An antibody Fv against a Bacteroidia cupin barrel protein

A loop phenylalanine is the most distinctive residue of this site on the Cupin 2 conserved barrel domain-containing protein from Bacteroidia. Around it lie strands bearing aliphatic side chains and loops bearing acidic ones. All structures and binding outcomes here are computed, with no experiment behind them.

Target: MKGELNSKILVNRPDKQVVLTIIHKDTEIDSFQSDDSVTLFVVGGKLKLHTRKESIILKEGQLLKLHKKVNYSFTTWKETVFLLTIVNR

Starting binder: VH: QVQLVESGGGVVQPGRSLRLSCAASGFTFRIYGMHWIRQSPGKGLEWVAIILRILGIRYYADSVKGRFTISRDNSKNTLYLQMNSLRAEDTAVYYCAKANTTETRFGYGMDVWGQGTTVTVSS VL: DIQMTQSPSTLSTSVGDRVTITCRASQSISSKLAWYQQKPGKAPKLLIYKASTLQSGVPSRFSGSGSGTEFTLTISSLQPDDFATYYCQQYSSLLTFGQGTKLEIK

The predicted pose of the binder on its target:
Amino acid sequence: MKGELNSKILVNRPDKQVVLTIIHKDTEIDSFQSDDSVTLFVVGGKLKLHTRKESIILKEGQLLKLHKKVNYSFTTWKETVFLLTIVNR
Amino acid sequence: QVQLVESGGGVVQPGRSLRLSCAASGFTFRIYGMHWIRQSPGKGLEWVAIILRILGIRYYADSVKGRFTISRDNSKNTLYLQMNSLRAEDTAVYYCAKANTTETRFGYGMDVWGQGTTVTVSS
Amino acid sequence: DIQMTQSPSTLSTSVGDRVTITCRASQSISSKLAWYQQKPGKAPKLLIYKASTLQSGVPSRFSGSGSGTEFTLTISSLQPDDFATYYCQQYSSLLTFGQGTKLEIK
């Protein structure tokens, strides 16, 4: 199922990007793989994240590092807001 | 200025594979969604795939799902399309294009396009 | 899968004419529609997005209207540079293009 998401760039510098993202309720993203290491911080709502081995629920105030080239999937039950941060060198 | 340059097109037999590249410059590549679009000689434009910004979430047209893989290398500002199990109907000019905004999943449209690379699939 | 149908397929017209091209979606797409112009041997050029928002650098003689399932692109006074093929494109559910409308000199 394709997800409904919107985002806004908060910081766009050569060495850092910070993106605020809003994902609609009942969104399922089957598979994705970031080309950067990305820090995900949940501002509001709840996100279930899956890897090949395990799943984890991230709630408001929780943070997880998504490793580059690693395959993930996620689902939401309610509208979820999170920050995505990339630091480049 | 924003620029996209495709490469990797050619003539291949059905069932073979081909990898297209799209070199991007003049913008912060990793924060934009990137598309592949194709245009066949007897048909109009057909959207093929998108890879979203940051997380690299991917979507495909039904006609290529399972055969094509879109990917990106943000350190090289390069977009790719791996095309496997090619068919005669995949013959087209392939364009890469940049989403016009970072505000939505697909953008509101594609504001910068490359000049295209030609793929011909024939016996 | 949202199908986009354009009409007419070809339109013969003269410089100075008012031109209207129609695009119909098989289901509601709200205002999630873009229009492109393409000249032979060139990549498409974005004209309008959000059904009616003019892309930067596009002449004001171009305008778009509609929502839901019916959309129009209007050129208020046709110029020689406007002879091209025009495509609509929805972005509500994945992305699909109309089949194109070729605008020819009469």

Numbering is sequential along each chain. Binder residues are marked VH or VL, and unmarked residues are the target's.

Step 1. Would VH L55D with VH R105N hurt the binder's grip? Result: Yes, predicted binding weakens greatly. VH Leu55 in CDR-H2 lies against Phe32 and Leu84, while VH Arg105 in CDR-H3 forms a salt bridge with Glu4. The variant cannot be placed reliably. Burying a charge or losing the bridge could be responsible.

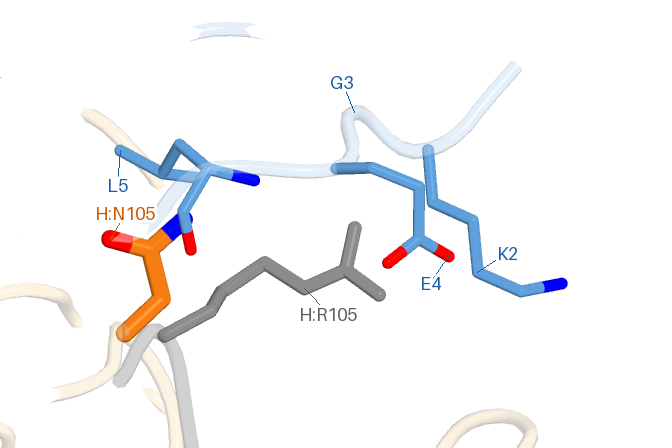
VH R105N overlaid on the earlier pose near Gly3, Glu4 and Leu5, with the old side chain gray, the new orange and target residues blue. Here and below, any dashes link polar atoms that lie close in one sampled model; the discussion ignores those that don't recur across predictions.

Step 2. Does binding drop with VH E103F? Result: Yes, it is predicted to drop sharply. VH Glu103 in CDR-H3 makes a backbone hydrogen bond with Ser7. Phenylalanine could in principle keep that bond, so the contacts do not explain why no dependable pose emerges.

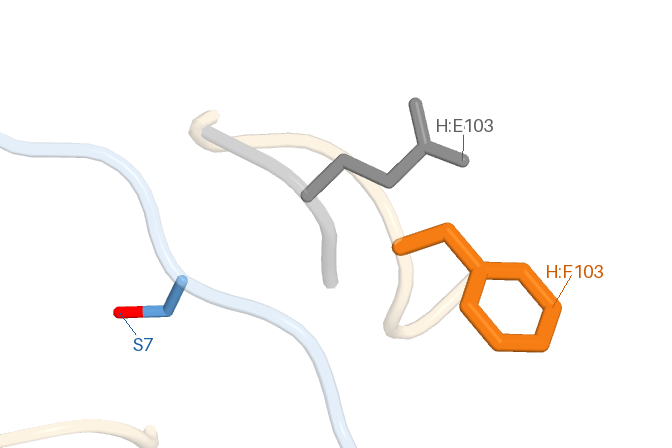
VH E103F beside Ser7.

Step 3. Is VH L55H with VH R105N a weaker or stronger partner? Result: Much weaker in the model, with no settled pose. Histidine puts a polar ring where leucine meets Phe32 and Leu84, but the Glu4 salt bridge is again removed, so the effects cannot be separated.

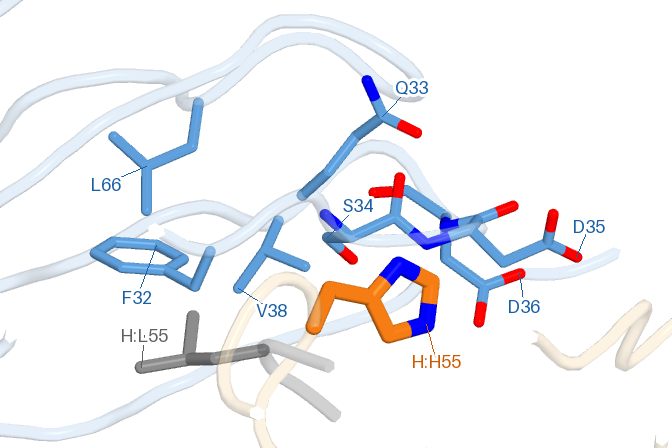
VH L55H overlaid on the earlier pose near Phe32, Ser34 and Val38.

Step 4. Following VH G56Y and VH T104Q, how does the binder compare with the best design so far? Result: It is expected to bind far worse. VH Gly56 in CDR-H2 grazes Phe32 and Gln33, and VH Thr104 in CDR-H3 grazes Leu5 and Asn6. The variant's placement is uncertain. Larger side chains may crowd these edges, or the loop may need glycine's flexibility.

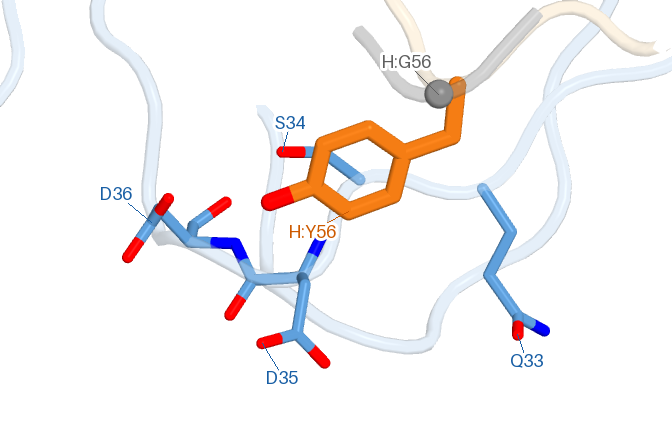
VH G56Y overlaid on the earlier pose near Gln33, Ser34 and Asp35.

Step 5. What word describes the binding consequence of VH L52D? Result: Decline, predicted to be steep. VH Leu52 only brushes Leu5, yet its replacement leaves no convincing pose. Perhaps it supports the shape of CDR-H2 in a way that a charged aspartate cannot.

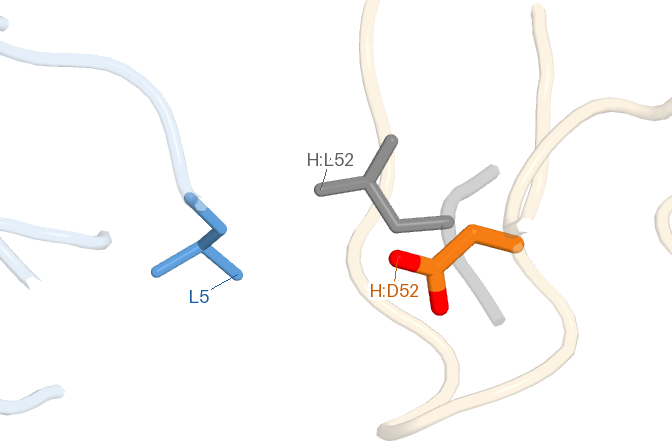
VH L52D beside Leu5.

Step 6. Would VH I54Y loosen the binder's hold? Result: Yes, severely, by prediction. VH Ile54 in CDR-H2 nestles among Val19, Val38, Leu84 and Ile86, and its backbone bonds to Ser34. Tyrosine gives no reliable pose, suggesting that this hydrophobic pocket suits a compact, nonpolar side chain.

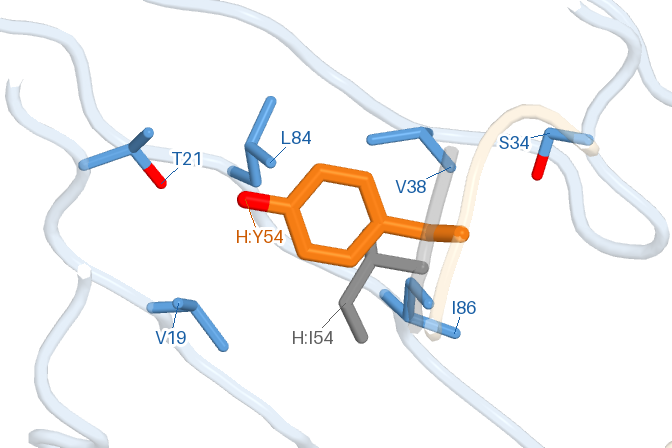
VH I54Y overlaid on the earlier pose among Val19, Val38, Leu84 and Ile86.

Step 7. Does binding fall with VH R58I and VH R105M? Result: Yes, computed binding falls a long way, and the pose is unresolved. VH Arg58 in CDR-H2 merely skims Gln33. Methionine might mimic the packing of VH Arg105 along Gly3, Glu4 and Leu5, but cannot form its salt bridge. Either mutation could be the cause.

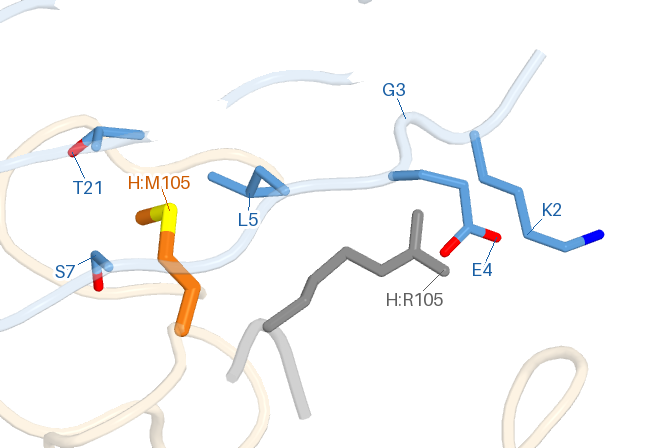
VH R105M overlaid on the earlier pose near Gly3, Glu4 and Leu5.

Step 8. Is VH I31L a weaker or stronger partner? Result: Stronger, the prediction suggests. VH Ile31 in CDR-H1 rests on Ile9 and Gln17. Leucine keeps both and also reaches Asn12, although VH Arg30 stops packing against Gln17. Branching farther from the backbone probably fits this surface better. The mutation is carried forward.

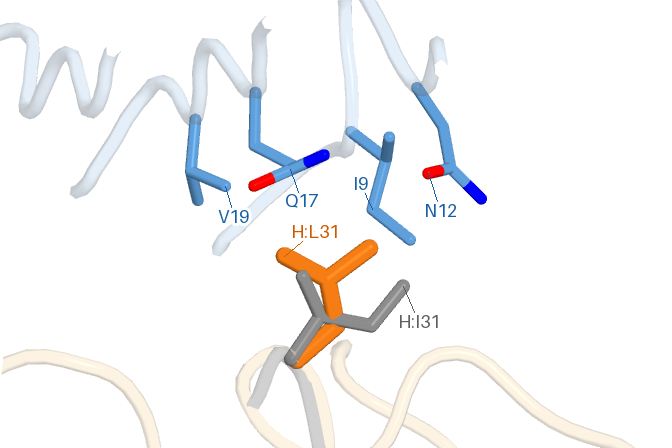
VH I31L with Ile9, Asn12, Gln17 and Val19.

Step 9. Following VH L55I, how does the binder compare with the best design so far? Result: Its modelled binding is far worse, with no trustworthy pose. VH Leu55 packs against Phe32 and Leu84 while its backbone pairs with Ser34. Isoleucine is equally large and hydrophobic, so this arrangement seems to depend on leucine's particular shape.

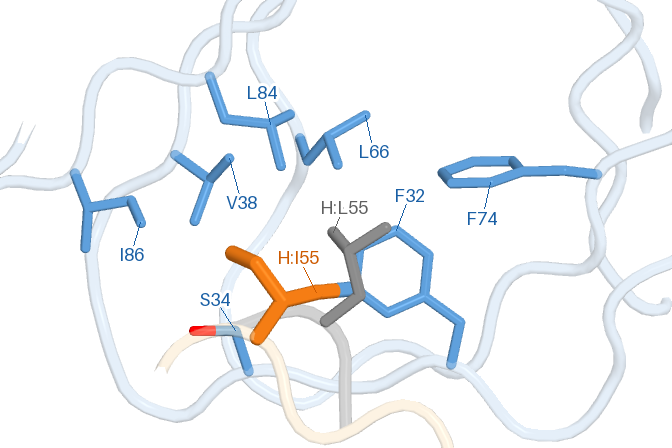
VH L55I with Phe32, Ser34 and Leu84.

Step 10. What word sums up the effect of VL S30E with VL S92W? Result: Decline, and a large one in the model. VL Ser30 in CDR-L1 has no lasting target contact, and VL Ser92 in CDR-L3 just reaches Glu4. Added charge or bulk near that glutamate may be unwelcome, but with no firm pose the cause stays unclear.

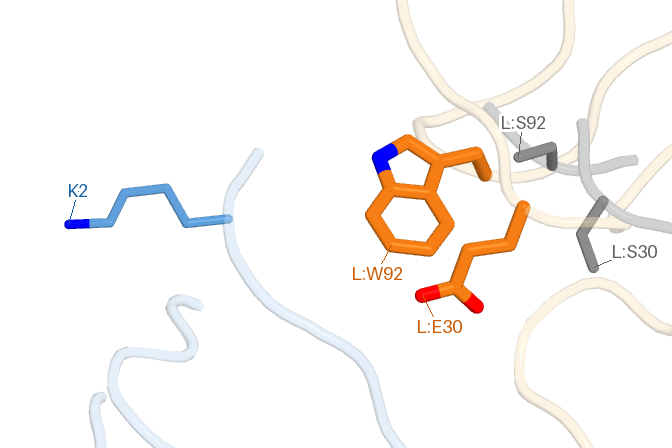
VL S92W and VL S30E with Lys2.

Step 11. Would VH L31F with VH L55S hurt the binder's grip? Result: Yes, expected binding weakens greatly, and no clear pose remains. Phenylalanine may be too bulky for the surface of Ile9, Asn12 and Gln17, while serine is probably too small and polar to replace leucine against Phe32 and Leu84.

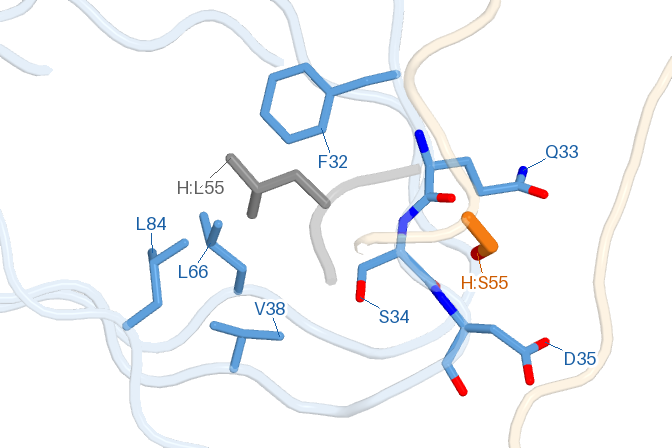
VH L55S overlaid on the earlier pose near Phe32, Ser34 and Leu84.

Step 12. Does binding drop with VH T104S and VL Y91S? Result: No, it is predicted to climb. VH Ser104 lightly touches Asn6 as well as Leu5, and VL position 91 in CDR-L3 has no steady target contact before or after. Backbone pairing with Ser7 shifts from VH Glu103 to VH Thr102, and VH Arg53 now packs against Ser7. The smaller side chains may let CDR-H3 settle differently, though neither earns the credit alone. Both are kept.

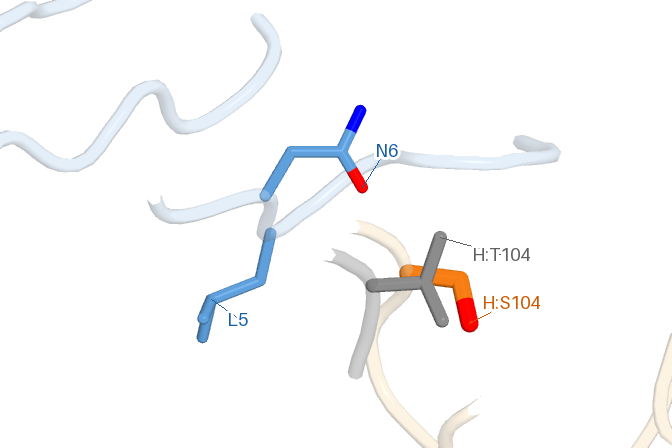
VH T104S beside Leu5 and Asn6.

Step 13. Is VH T102V with VL I29V a weaker or stronger partner? Result: Stronger, as modelled. In CDR-H3, VH Val102 gives up threonine's side-chain hydrogen bond to Ser7, keeps the backbone pairing and adds packing against Ile9. VL position 29 in CDR-L1 stays out of steady contact. Elsewhere, VH Asn74 gains packing on Asp36 and VH Arg105 on Gly3, while VH Arg53 loses it on Ser7. A methyl group may suit nonpolar Ile9, but its contribution is not isolated. Both mutations are kept.

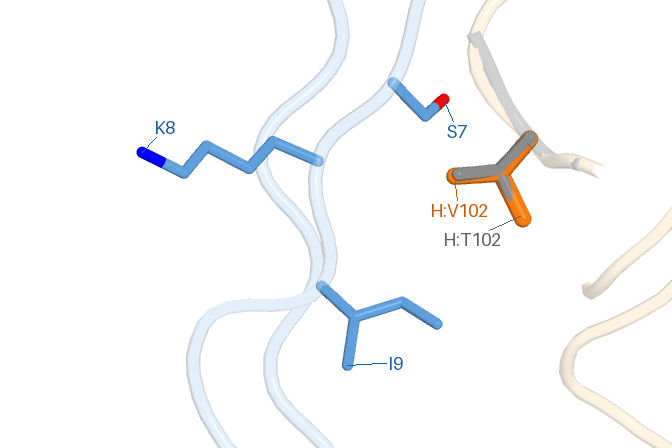
VH T102V with Ser7, Lys8 and Ile9.

Step 14. Following VH R53G and VH V102T, how does the binder compare with the best design so far? Result: It is predicted to bind comparably. Glycine in CDR-H2 loses the hydrogen bonds of VH Arg53 to Leu5 and Ser7. VH Thr102 regains its bond to Ser7 while still touching Ile9, and VH Ser104 bonds to Glu4, so gains may offset losses. Neither mutation is kept.

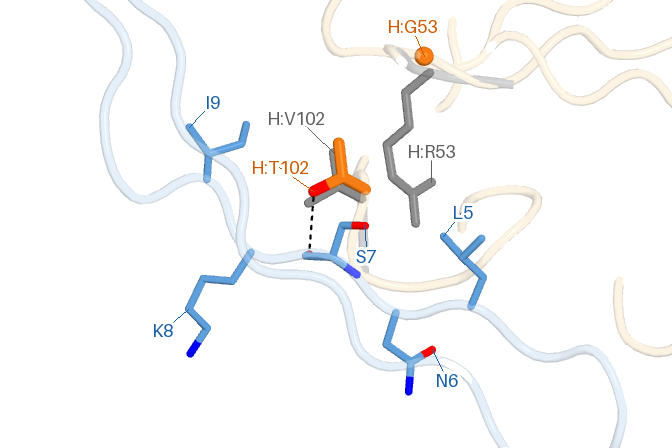
VH V102T and VH R53G along the strand from Leu5 to Ile9.

Step 15. What word describes the consequence of VH Y32W with VH I57T? Result: Decline, computed to be large, with no reliable placement. VH Tyr32 in CDR-H1 grazes Ile9, and VH Ile57 in CDR-H2 covers Ile29 and Phe32. Tryptophan may crowd the former spot, or threonine may be too small and polar for the latter.

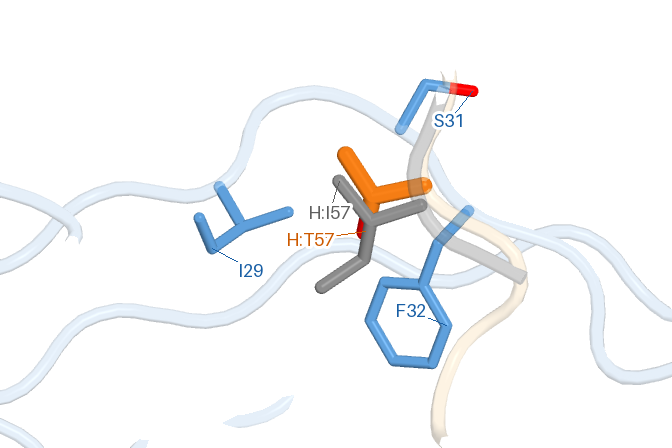
VH I57T overlaid on the earlier pose near Ile29 and Phe32.

Step 16. Would VH T28N with VH I54Q loosen the binder's hold? Result: Yes, predicted binding is far weaker and the pose is uncertain. VH Thr28 in CDR-H1 hydrogen-bonds to Asn12 and packs against it and Gln17. Asparagine may disturb that fit, while glutamine brings a polar amide to the hydrophobic pocket of VH Ile54. The pocket is a plausible cause, given step 6, but unproven here.

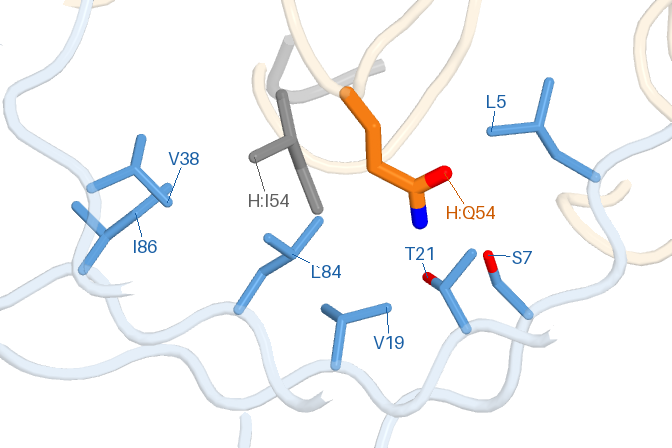
VH I54Q overlaid on the earlier pose among Val19, Val38, Leu84 and Ile86.

The best design overall comes from step 13 and carries VH I31L, T102V and T104S with VL I29V and Y91S. Its modelled interface is confident, and it is predicted to bind far better than the starting design.

Final binder: VH: QVQLVESGGGVVQPGRSLRLSCAASGFTFRLYGMHWIRQSPGKGLEWVAIILRILGIRYYADSVKGRFTISRDNSKNTLYLQMNSLRAEDTAVYYCAKANTVESRFGYGMDVWGQGTTVTVSS VL: DIQMTQSPSTLSTSVGDRVTITCRASQSVSSKLAWYQQKPGKAPKLLIYKASTLQSGVPSRFSGSGSGTEFTLTISSLQPDDFATYYCQQSSSLLTFGQGTKLEIK

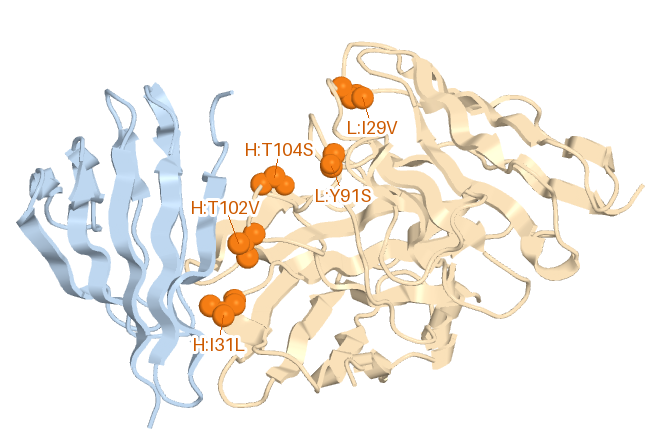
The final complex, with the target pale blue, the binder pale orange and side chains that differ from the start as orange spheres.

The predictions favor a closely fitted aliphatic core in CDR-H2: VH Ile54 among Val19, Val38, Leu84 and Ile86, VH Leu55 against Phe32 and Leu84, and VH Ile57 over Ile29 and Phe32. They prefer leucine at VH 31 beside Ile9, and accommodate valine or threonine at VH 102, whose backbone pairs with Ser7.

Around this core, the favored design meets acidic loops with basic side chains: VH Arg30 at Asp36, and VH Arg105 and VL Lys32 at Glu4. VH Thr28 and VH Asn74 add hydrogen bonds. The case for VH Arg105 rests only on paired mutations, and VH Arg53 appears replaceable in at least one setting.

The predictions argue against aromatic or polar replacements in the core, altered branching at VH 55, aspartate at VH 52 and phenylalanine at VH 103. Added bulk at lightly touching positions also fares poorly, though only in pairs. Every predicted gain comes with side chains of similar or smaller size and leaves the CDR-H2 core intact.